The target was the YtzH-like protein from Fictibacillus: MLKPQTKERLNVLYSLLGQQLQNEDFNEDRLQKITEISQLLKEDVEVGEQTTEVFNDIVSVGQDAMETKQDKKEFLASKSRELNEYYEHLKKLMEE

The starting antibody Fv, with its heavy chain (HC) and light chain (LC) each numbered sequentially, was: VH: QVQLQESGPGLVKPSQTLSLTCSFSGFPLNDILLSVGWIRQPSGKGLEWLAYIDKDDTKSYNPSLKSRLTISKDTSKNQVSLKITSVTAADTAVYFCARNLALRLDYWGQGTLVTVSS VL: DIQMTQSTSSLSASVGDRVTITCRASQRIVNNLAWYQQKPGKAVKLLIYYASNLESGVPSRFSGSGSGTDYTLTISSLQQEDFATYFCQQDNNGPPTFGQGTKLEIK

Predicted starting complex, target first:
């Protein structure tokens, strides 16, 4: 059972990832929040090592999208499969 | 003691712009998990979410109303404002300001009635 | 968009009764389900969040349960002050949406 603060962070991250998958766009404010919340969660020792890697991966996608020289919308579209896998992982974690 | 209070015009004529202000106290809008938003309730009807705004000026709007809505904030005054353009009688409702903490509305104002009438 | 349906618009019960109010989502939601109490002349009050978490200061006779599409609010022993309208709300993905409300009347 996750502590309330961890649940709160997961719920907001899950919502933001859902918005990202639905819109398939580059929204700097949304990506910044996704990255910030994922950083907080990866430092949360109550999540398992396997889940910590999901947060690491989300942070990496967010950072790469901000730094890429490619079209940022196209970059994020190329990551849709991975983002959906993270989204489903979080969904499963929150259902527990 | 978290408090939110709405203020609005009471009466607005059709086709005009409705402007609402929410003044809040007892918390700063500075947490990644917080936003402030607007919900409305037409007489004898259900609740309809309108918009949220957070500390980073990230805004979200009800998609069915998005073209008519503008949410903004003044952090120095602890205020959040909503504008609704081109109002009709369908916009007559009690308008609530509420705090969203991690996807739940944990504090609400008492609401302000806005009537759209010639 | 996810539609929330409260099939009962009005419910009558006596003080001391166990009351259950139901809410159905048009598609599965995770756990971002809240219950609110609205009384005439008073601010709307959050009762339950994340389907089953009791908000601080809310009496323990209130409880929430459910998953997927079906959710319930239970009042284990109805009190006089529980006369109100109760709304469910989801904030899972897409716009937040509310049920139509269930008015609880005390006999």
């Amino acid at each position: 059972m996750l502590k309330p603060q961890t649940k709160e962070r997961l719920n907001v991250l899950y919502s933001l990832l859902g918005q990202q998958l639905q819109n398939e766009d580059f929204n700097e404010d949304r990506l910044q929040k996704i990255t910030e919340i994922s950083q907080l969660l990866k430092e949360d020792v109550e999540v398992g090592e396997q889940t910590t890697e999901v947060f690491n991966d989300i942070v990496s996608v967010g950072q790469d999208a901000m730094e890429t020289k490619q079209d940022k919308k196209e970059f994020l579209a190329s990551k849709s499969r991975e983002l959906n896998e993270y989204y489903e992982h979080l969904k499963k974690l929150m259902e527990e | 003691q978290v408090q939110l209070q709405e203020s609005g015009p009471g009466l607005v004529k059709p086709s005009q712009t409705l402007s609402l202000t929410c003044s809040f106290s007892g918390f700063p809008l500075n947490d990644i998990l917080l936003s402030v938003g607007w919900i409305r309730q037409p007489s004898g009807k259900g609740l309809e979410w309108l918009a949220y705004i957070d500390k980073d000026d990230t805004k979200s709007y009800n998609p069915s109303l998005k073209s008519r809505l503008t949410i903004s904030k003044d952090t120095s005054k602890n205020q959040v404002s909503l504008k609704i353009t081109s109002v009709t009688a369908a916009d007559t409702a009690v308008y609530f300001c509420a705090r969203n903490l991690a996807l739940r509305l944990d504090y609400w104002g008492q609401g302000t009635l806005v009537t759209v009438s010639s | 968009d996810i539609q929330m349906t409260q099939s009962t618009s009005s419910l009558s019960a006596s003080v001391g009764d166990r009351v259950t109010i139901t809410c159905r989502a048009s598609q599965r939601i995770v756990n971002n389900l809240a219950w609110y109490q609205q009384k005439p002349g008073k601010a709307v009050k959050l009762l339950i969040y994340y389907a089953s978490n009791l908000e601080s200061g809310v009496p323990s006779r209130f409880s929430g349960s459910g998953s997927g599409t079906d959710y319930t609010l239970t009042i284990s022993s109805l009190q006089q002050e529980d006369f109100a309208t109760y709304f469910c709300q989801q904030d899972n993905n897409g716009p937040p949406t509310f049920g139509q409300g269930t008015k609880l009347e005390i006999k």

None of these binders was made or assayed, so every structure and binding effect is a prediction.

## Step 1: HC 102 and 104

HC Ala102Ile + HC Arg104Lys made the modelled interaction much weaker. Both original CDR-H3 residues met target Glu8, the alanine by packing and the arginine through a salt bridge. The variant could not be placed reliably on the target. A branched isoleucine may have been too large for the alanine's space, though neither substitution was tried alone. The starting design remained the parent sequence.

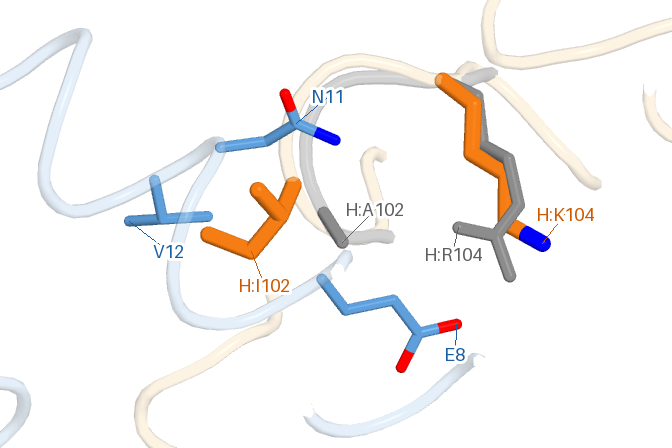
HC Ala102Ile + HC Arg104Lys are overlaid on the parent's pose, with old side chains gray, new ones orange, and target Glu8, Asn11 and Val12 blue. In every panel, a dashed line is a polar contact in that particular model; the discussion ignores those that don't recur across predictions.

## Step 2: LC 30

With LC Val30Ile, the modelled interaction was essentially unchanged. Valine had rested against target Tyr14, Lys91 and Met94, whereas isoleucine lay against target Gly18, and LC Asn93 lost its hydrogen bond to target Tyr87. The extra carbon seemed only to trade one patch of surface for another, and it was not kept.

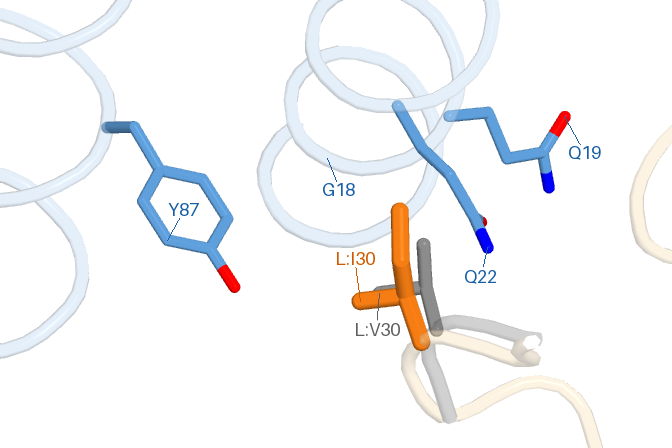
LC Val30Ile is shown near target Gly18, Gln19, Gln22 and Tyr87, with the parent overlaid on the new pose.

## Step 3: HC 32 and 33

The HC Ile32Asn + HC Leu33Met variant was expected to be a much weaker binder and was dropped. In CDR-H1, the isoleucine had covered target Lys33, Glu36 and Ile37, and the leucine target Glu8, Arg9 and Val12. No dependable binding geometry emerged without them. Aliphatic side chains can pack against the carbon stems of charged residues as well as hydrophobic ones, which a polar asparagine and a flexible methionine together probably did less well.

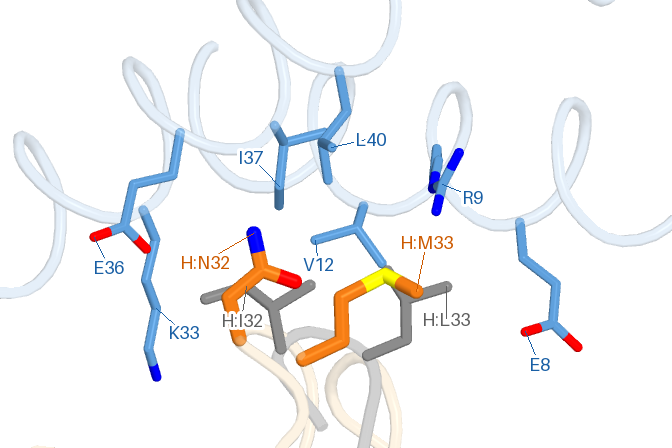
HC Ile32Asn + HC Leu33Met are shown with target Glu8, Arg9, Val12, Lys33, Glu36 and Ile37.

## Step 4: HC 56 and 103

After HC Asp56Ile + HC Leu103Asp, the modelled interaction got far weaker. The first substitution removed a negative charge near target Glu36, while the second put one where leucine had touched target Asn11 and Val12. The variant's placement was uncertain, but burying a carboxylate plausibly cost more than any relief from repulsion. Neither was retained.

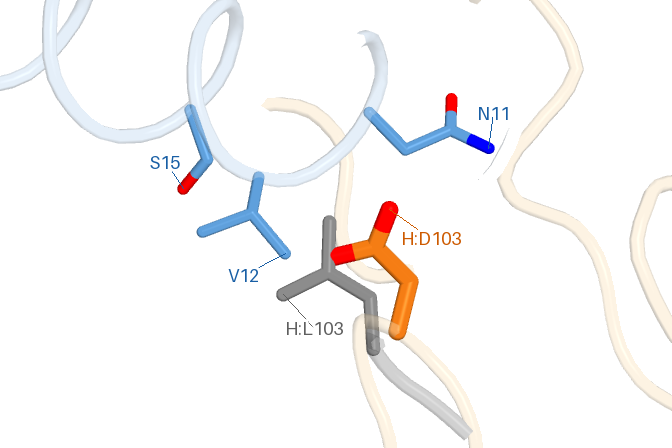
HC Leu103Asp is overlaid on the parent's pose beside target Asn11, Val12 and Ser15.

## Step 5: HC 32 and LC 50

HC Ile32Glu + LC Tyr50His weakened the modelled interaction, and the parent sequence stood. The glutamate formed a salt bridge with target Arg9 and touched Leu40, giving up the isoleucine's packing against target Lys33, Glu36 and Ile37. The histidine kept the tyrosine's contact with target Asn11 but not Glu8, and the bond from LC Asn93 to target Tyr87 disappeared. The new ion pair apparently could not repay these losses.

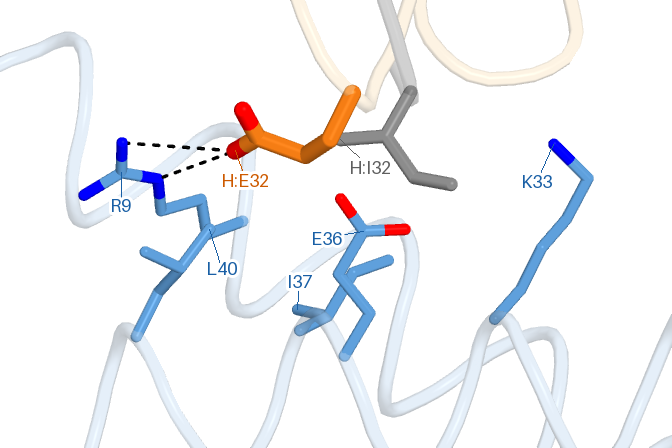
HC Ile32Glu is shown among target Arg9, Lys33, Glu36, Ile37 and Leu40.

## Step 6: HC 32 and LC 92

A weaker binder was expected from HC Ile32Phe + LC Asn92Thr, which were set aside. Phenylalanine kept the isoleucine's partners and added target Leu40. The asparagine had only grazed target Tyr14 and Ser15, while threonine made a backbone hydrogen bond with target Gln19. However, the Fv shifted, separating HC Leu33 from target Glu8 and HC Leu103 from target Asn11. The local gains may have come at the expense of the wider fit.

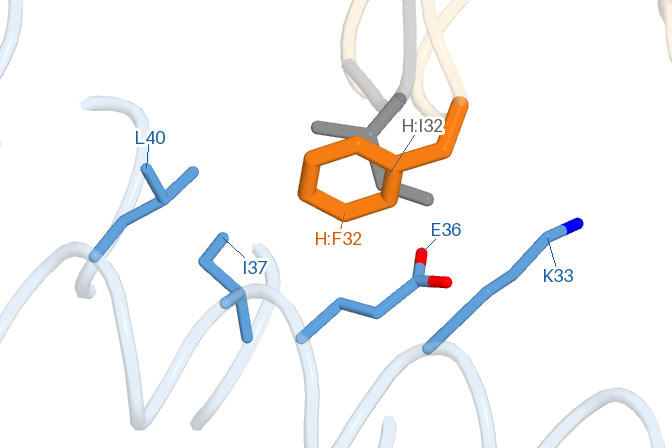
HC Ile32Phe is shown with target Lys33, Glu36, Ile37 and Leu40.

## Step 7: HC 33 and LC 32

HC Leu33Asp + LC Asn32Val left the modelled interaction far weaker, and both were discarded. The leucine had packed against target Glu8, Arg9 and Val12, and the asparagine had hydrogen-bonded to target Asn11. The variant gave no trustworthy complex. Either change could have hurt, since aspartate would bring like charge toward target Glu8 and valine's side chain cannot form hydrogen bonds.

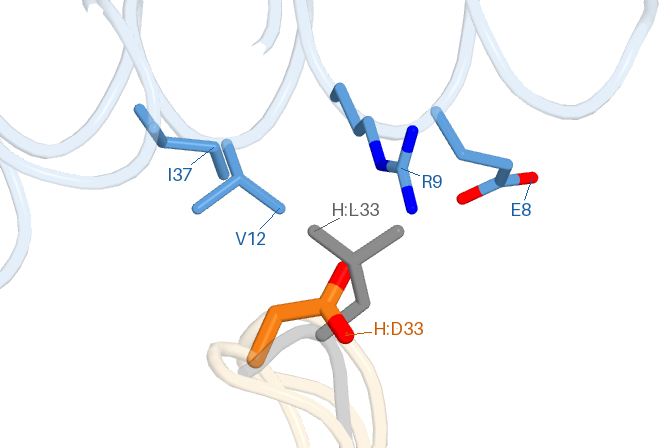
HC Leu33Asp is shown with target Glu8, Arg9, Val12 and Ile37.

## Step 8: HC 104 and LC 30

The HC Arg104Tyr + LC Val30Leu variant was expected to bind about as well as the parent sequence and did not replace it. Tyrosine turned the salt bridge with target Glu8 into a hydrogen bond, and leucine left the valine's patch around target Tyr14 for Gly18 and Gln22. As the Fv moved, HC Asp54 lost its salt bridge to target Lys33, while HC Leu33 reached target Ile37 and HC Leu101 reached target Glu8. Gains and losses seemed to cancel.

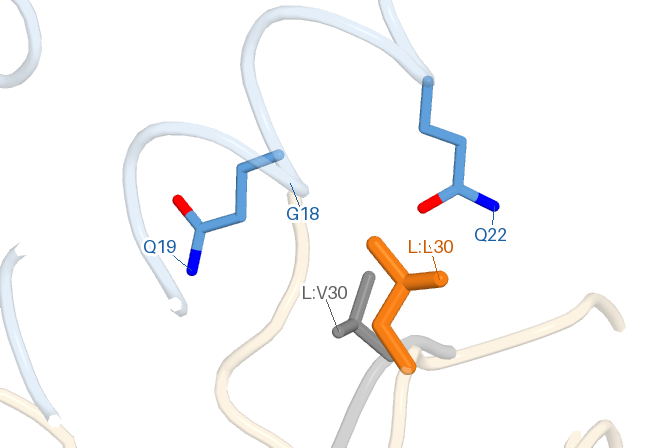
LC Val30Leu is shown near target Gly18, Gln19 and Gln22, with the parent overlaid on the new pose.

## Step 9: HC 60 and 104

With HC Ser60Lys + HC Arg104Lys, the modelled interaction got stronger, and both entered the parent sequence. HC Lys104 preserved the salt bridge with target Glu8 and also packed against it, while neither residue at HC 60 held a consistent target contact. Elsewhere, HC Leu33 gained target Ile37 and HC Asp56 drew away from target Glu36, although HC Asp54 approached the like-charged target Asp29. A closer fit around target Glu8 may have helped, but the two substitutions' effects were not separated.

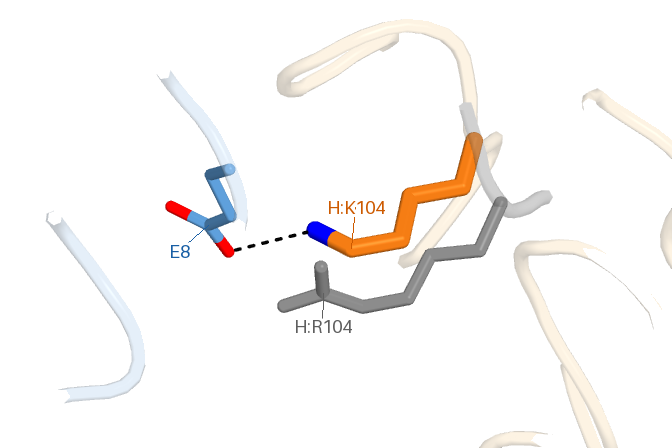
HC Arg104Lys is shown beside target Glu8.

## Step 10: LC 30

On this parent sequence, LC Val30Ile was expected to give a stronger binder and was carried forward. Both valine and isoleucine lay against target Tyr14, and the only addition was a like-charge approach of HC Asp56 to target Glu36, so the contacts did not explain the gain. The same substitution had been neutral in step 2, so its value depended on the surrounding sequence.

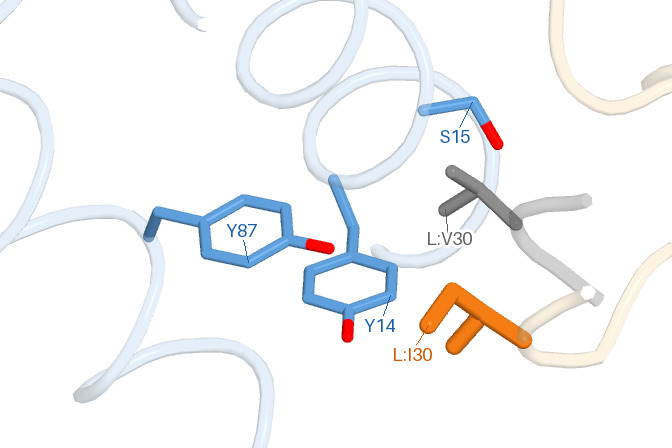
LC Val30Ile is shown with target Tyr14, Ser15 and Tyr87.

## Step 11: HC 102 and LC 51

HC Ala102Tyr + LC Ala51Thr produced a much weaker modelled interaction and were not adopted. Tyrosine added target Val12 to the alanine's contact with Glu8, while LC 51 had no stable partner before or after. New backbone hydrogen bonds joined the LC to target Gln19 and Gln22, but HC Leu33 came off target Glu8 and Arg9. The large ring may have pried that part of CDR-H1 away.

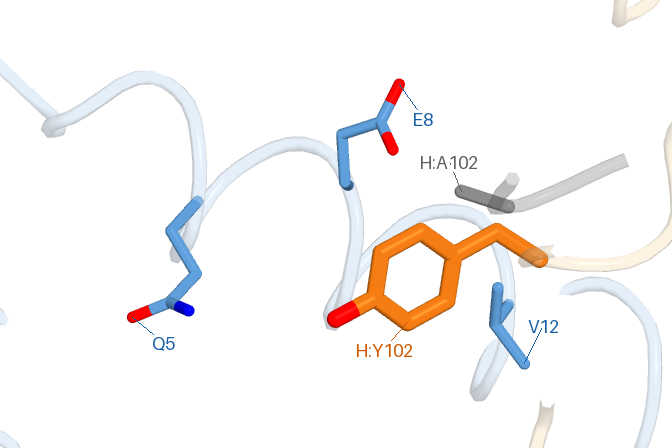
HC Ala102Tyr is shown with target Gln5, Glu8 and Val12.

## Step 12: HC 102 and LC 30

Combining HC Ala102Gly + LC Ile30Pro made the modelled interaction far weaker, so the parent sequence stayed. Glycine lost the alanine's packing against target Glu8 and merely brushed Val12. Proline sat at target Gly18, Gln19 and Gln22 instead of Tyr14, and in the altered pose HC Ile32 parted from target Lys33. Glycine loosens a backbone and proline restricts it, so either could have reshaped its loop.

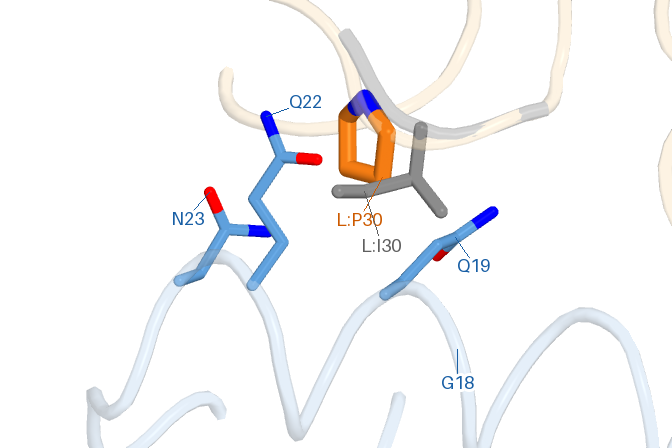
LC Ile30Pro is shown near target Gly18, Gln19, Gln22 and Asn23, with the parent overlaid on the new pose.

## Step 13: HC 104 and LC 53

The Fv carrying HC Lys104Tyr + LC Asn53Trp was expected to be a much weaker binder and went no further. Tyrosine replaced neither the lysine's salt bridge nor its packing with target Glu8. Tryptophan reached target Met94, where asparagine had only skimmed target Lys7, and HC Asp54 lost its salt bridge to target Lys33. Tyrosine had been tolerated in step 8, when it still bonded to target Glu8, so the harm may have depended on the tryptophan or the changed parent sequence.

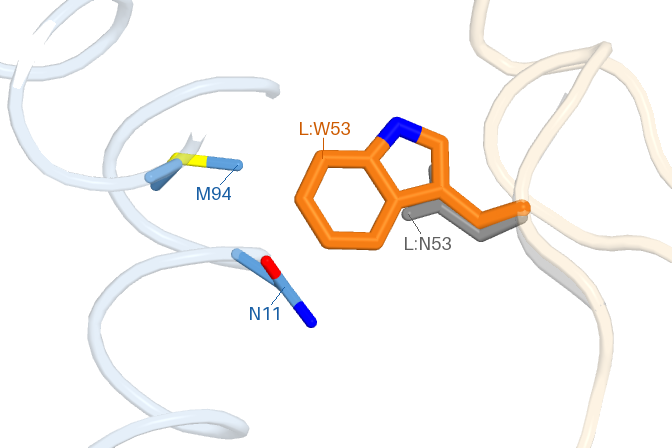
LC Asn53Trp is shown near target Asn11 and Met94, with the parent overlaid on the new pose.

## Step 14: LC 51 and 53

LC Ala51Ile + LC Asn53Ser strengthened the modelled interaction, and the variant became the parent sequence. Neither alanine nor isoleucine engaged the target consistently, and serine gave up the asparagine's marginal contact with target Lys7. The contacts offered no explanation, although an indirect effect on the shape of CDR-L2 was possible.

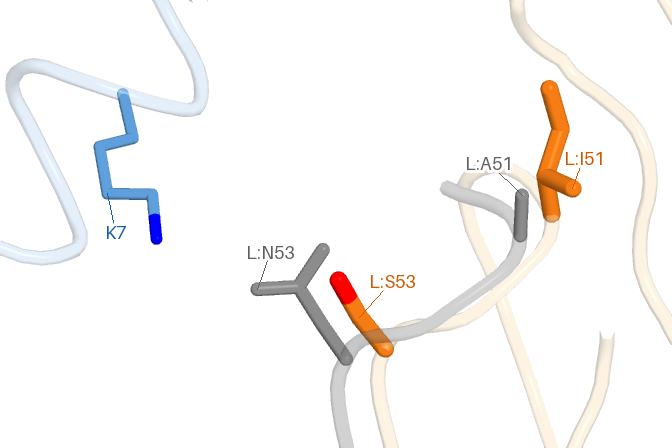
LC Ala51Ile + LC Asn53Ser are shown with target Lys7.

## Step 15: HC 102 and LC 50

Following HC Ala102Tyr + LC Tyr50Leu, the modelled interaction got much weaker, and neither was kept. The new HC tyrosine lay against target Val12 and Leu16 instead of Glu8, while the LC leucine kept target Asn11 and added Tyr14. The Fv repositioned, and HC Leu33 again lost target Glu8 and Arg9. Along with steps 1 and 11, this suggested that bulk at HC 102 disturbed the fit.

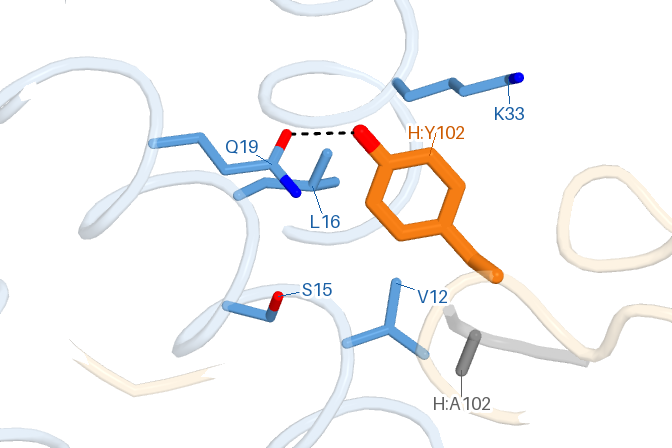
HC Ala102Tyr is shown near target Val12, Ser15, Leu16, Gln19 and Lys33, with the parent overlaid on the new pose.

## Step 16: HC 101 and LC 93

HC Leu101Tyr + LC Asn93Val were expected to yield a weaker binder and were left out. Tyrosine packed against and hydrogen-bonded to target Glu8, which leucine had scarcely reached. Valine, however, kept only a faint contact with target Gln22, whereas asparagine had rested on target Gln19 and hydrogen-bonded to Gln22 and Asn23. Losing those polar contacts probably outweighed the gain.

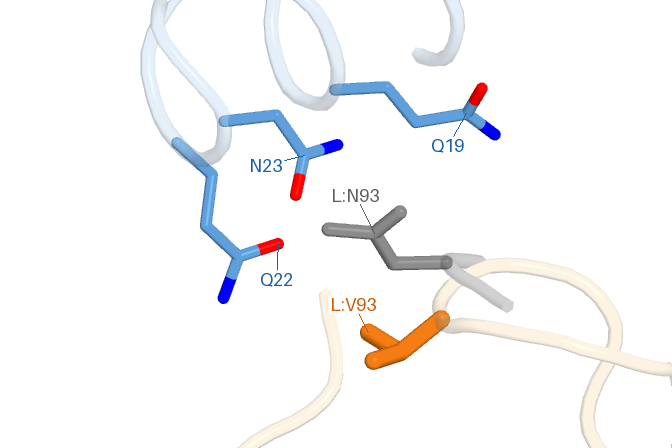
LC Asn93Val is shown with target Gln19, Gln22 and Asn23.

## The resulting design

The best design came from step 14 and was expected to be a much stronger binder than the starting Fv. It carried HC Ser60Lys + HC Arg104Lys + LC Val30Ile + LC Ala51Ile + LC Asn53Ser. In its confidently modelled complex, HC Lys60 formed a salt bridge with target Asp29, though it also lay near the like-charged target Lys33.

Its sequence was: VH: QVQLQESGPGLVKPSQTLSLTCSFSGFPLNDILLSVGWIRQPSGKGLEWLAYIDKDDTKKYNPSLKSRLTISKDTSKNQVSLKITSVTAADTAVYFCARNLALKLDYWGQGTLVTVSS VL: DIQMTQSTSSLSASVGDRVTITCRASQRIINNLAWYQQKPGKAVKLLIYYISSLESGVPSRFSGSGSGTDYTLTISSLQQEDFATYFCQQDNNGPPTFGQGTKLEIK

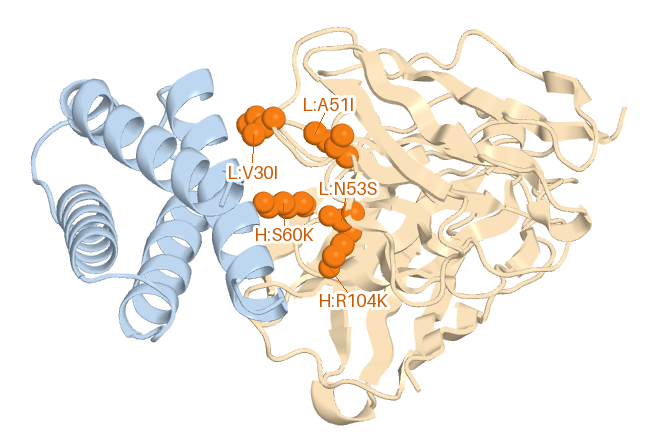
The whole final complex is shown with the target pale blue, the binder pale orange and the substituted side chains as orange spheres.

## What the predictions favored

The predictions favored aliphatic side chains against the target's helices: HC Ile32 on target Lys33, Glu36 and Ile37, HC Leu33 and Leu103 around target Val12, and LC Ile30 on target Tyr14. Target Glu8 was best served by a small alanine at HC 102 and a lysine at HC 104.

Charged and polar partners completed the interface. HC Asp54, Lys55 and Lys60 paired with target Lys33, Glu36 and Asp29, respectively. LC Asn31 and Asn32 hydrogen-bonded to target Asn11, against which LC Tyr50 packed, and LC Asn93 bonded to target Gln22 and Asn23.

The evidence on what to avoid came from paired substitutions and was therefore tentative. It argued against polar or acidic residues at HC 32, 33 and 103, an aromatic ring at HC 32, bulk or glycine at HC 102, proline at LC 30, tryptophan at LC 53, and replacing LC Asn32, Tyr50 or Asn93. New contacts generally brought no predicted benefit when they came at the cost of the CDR-H1 packing.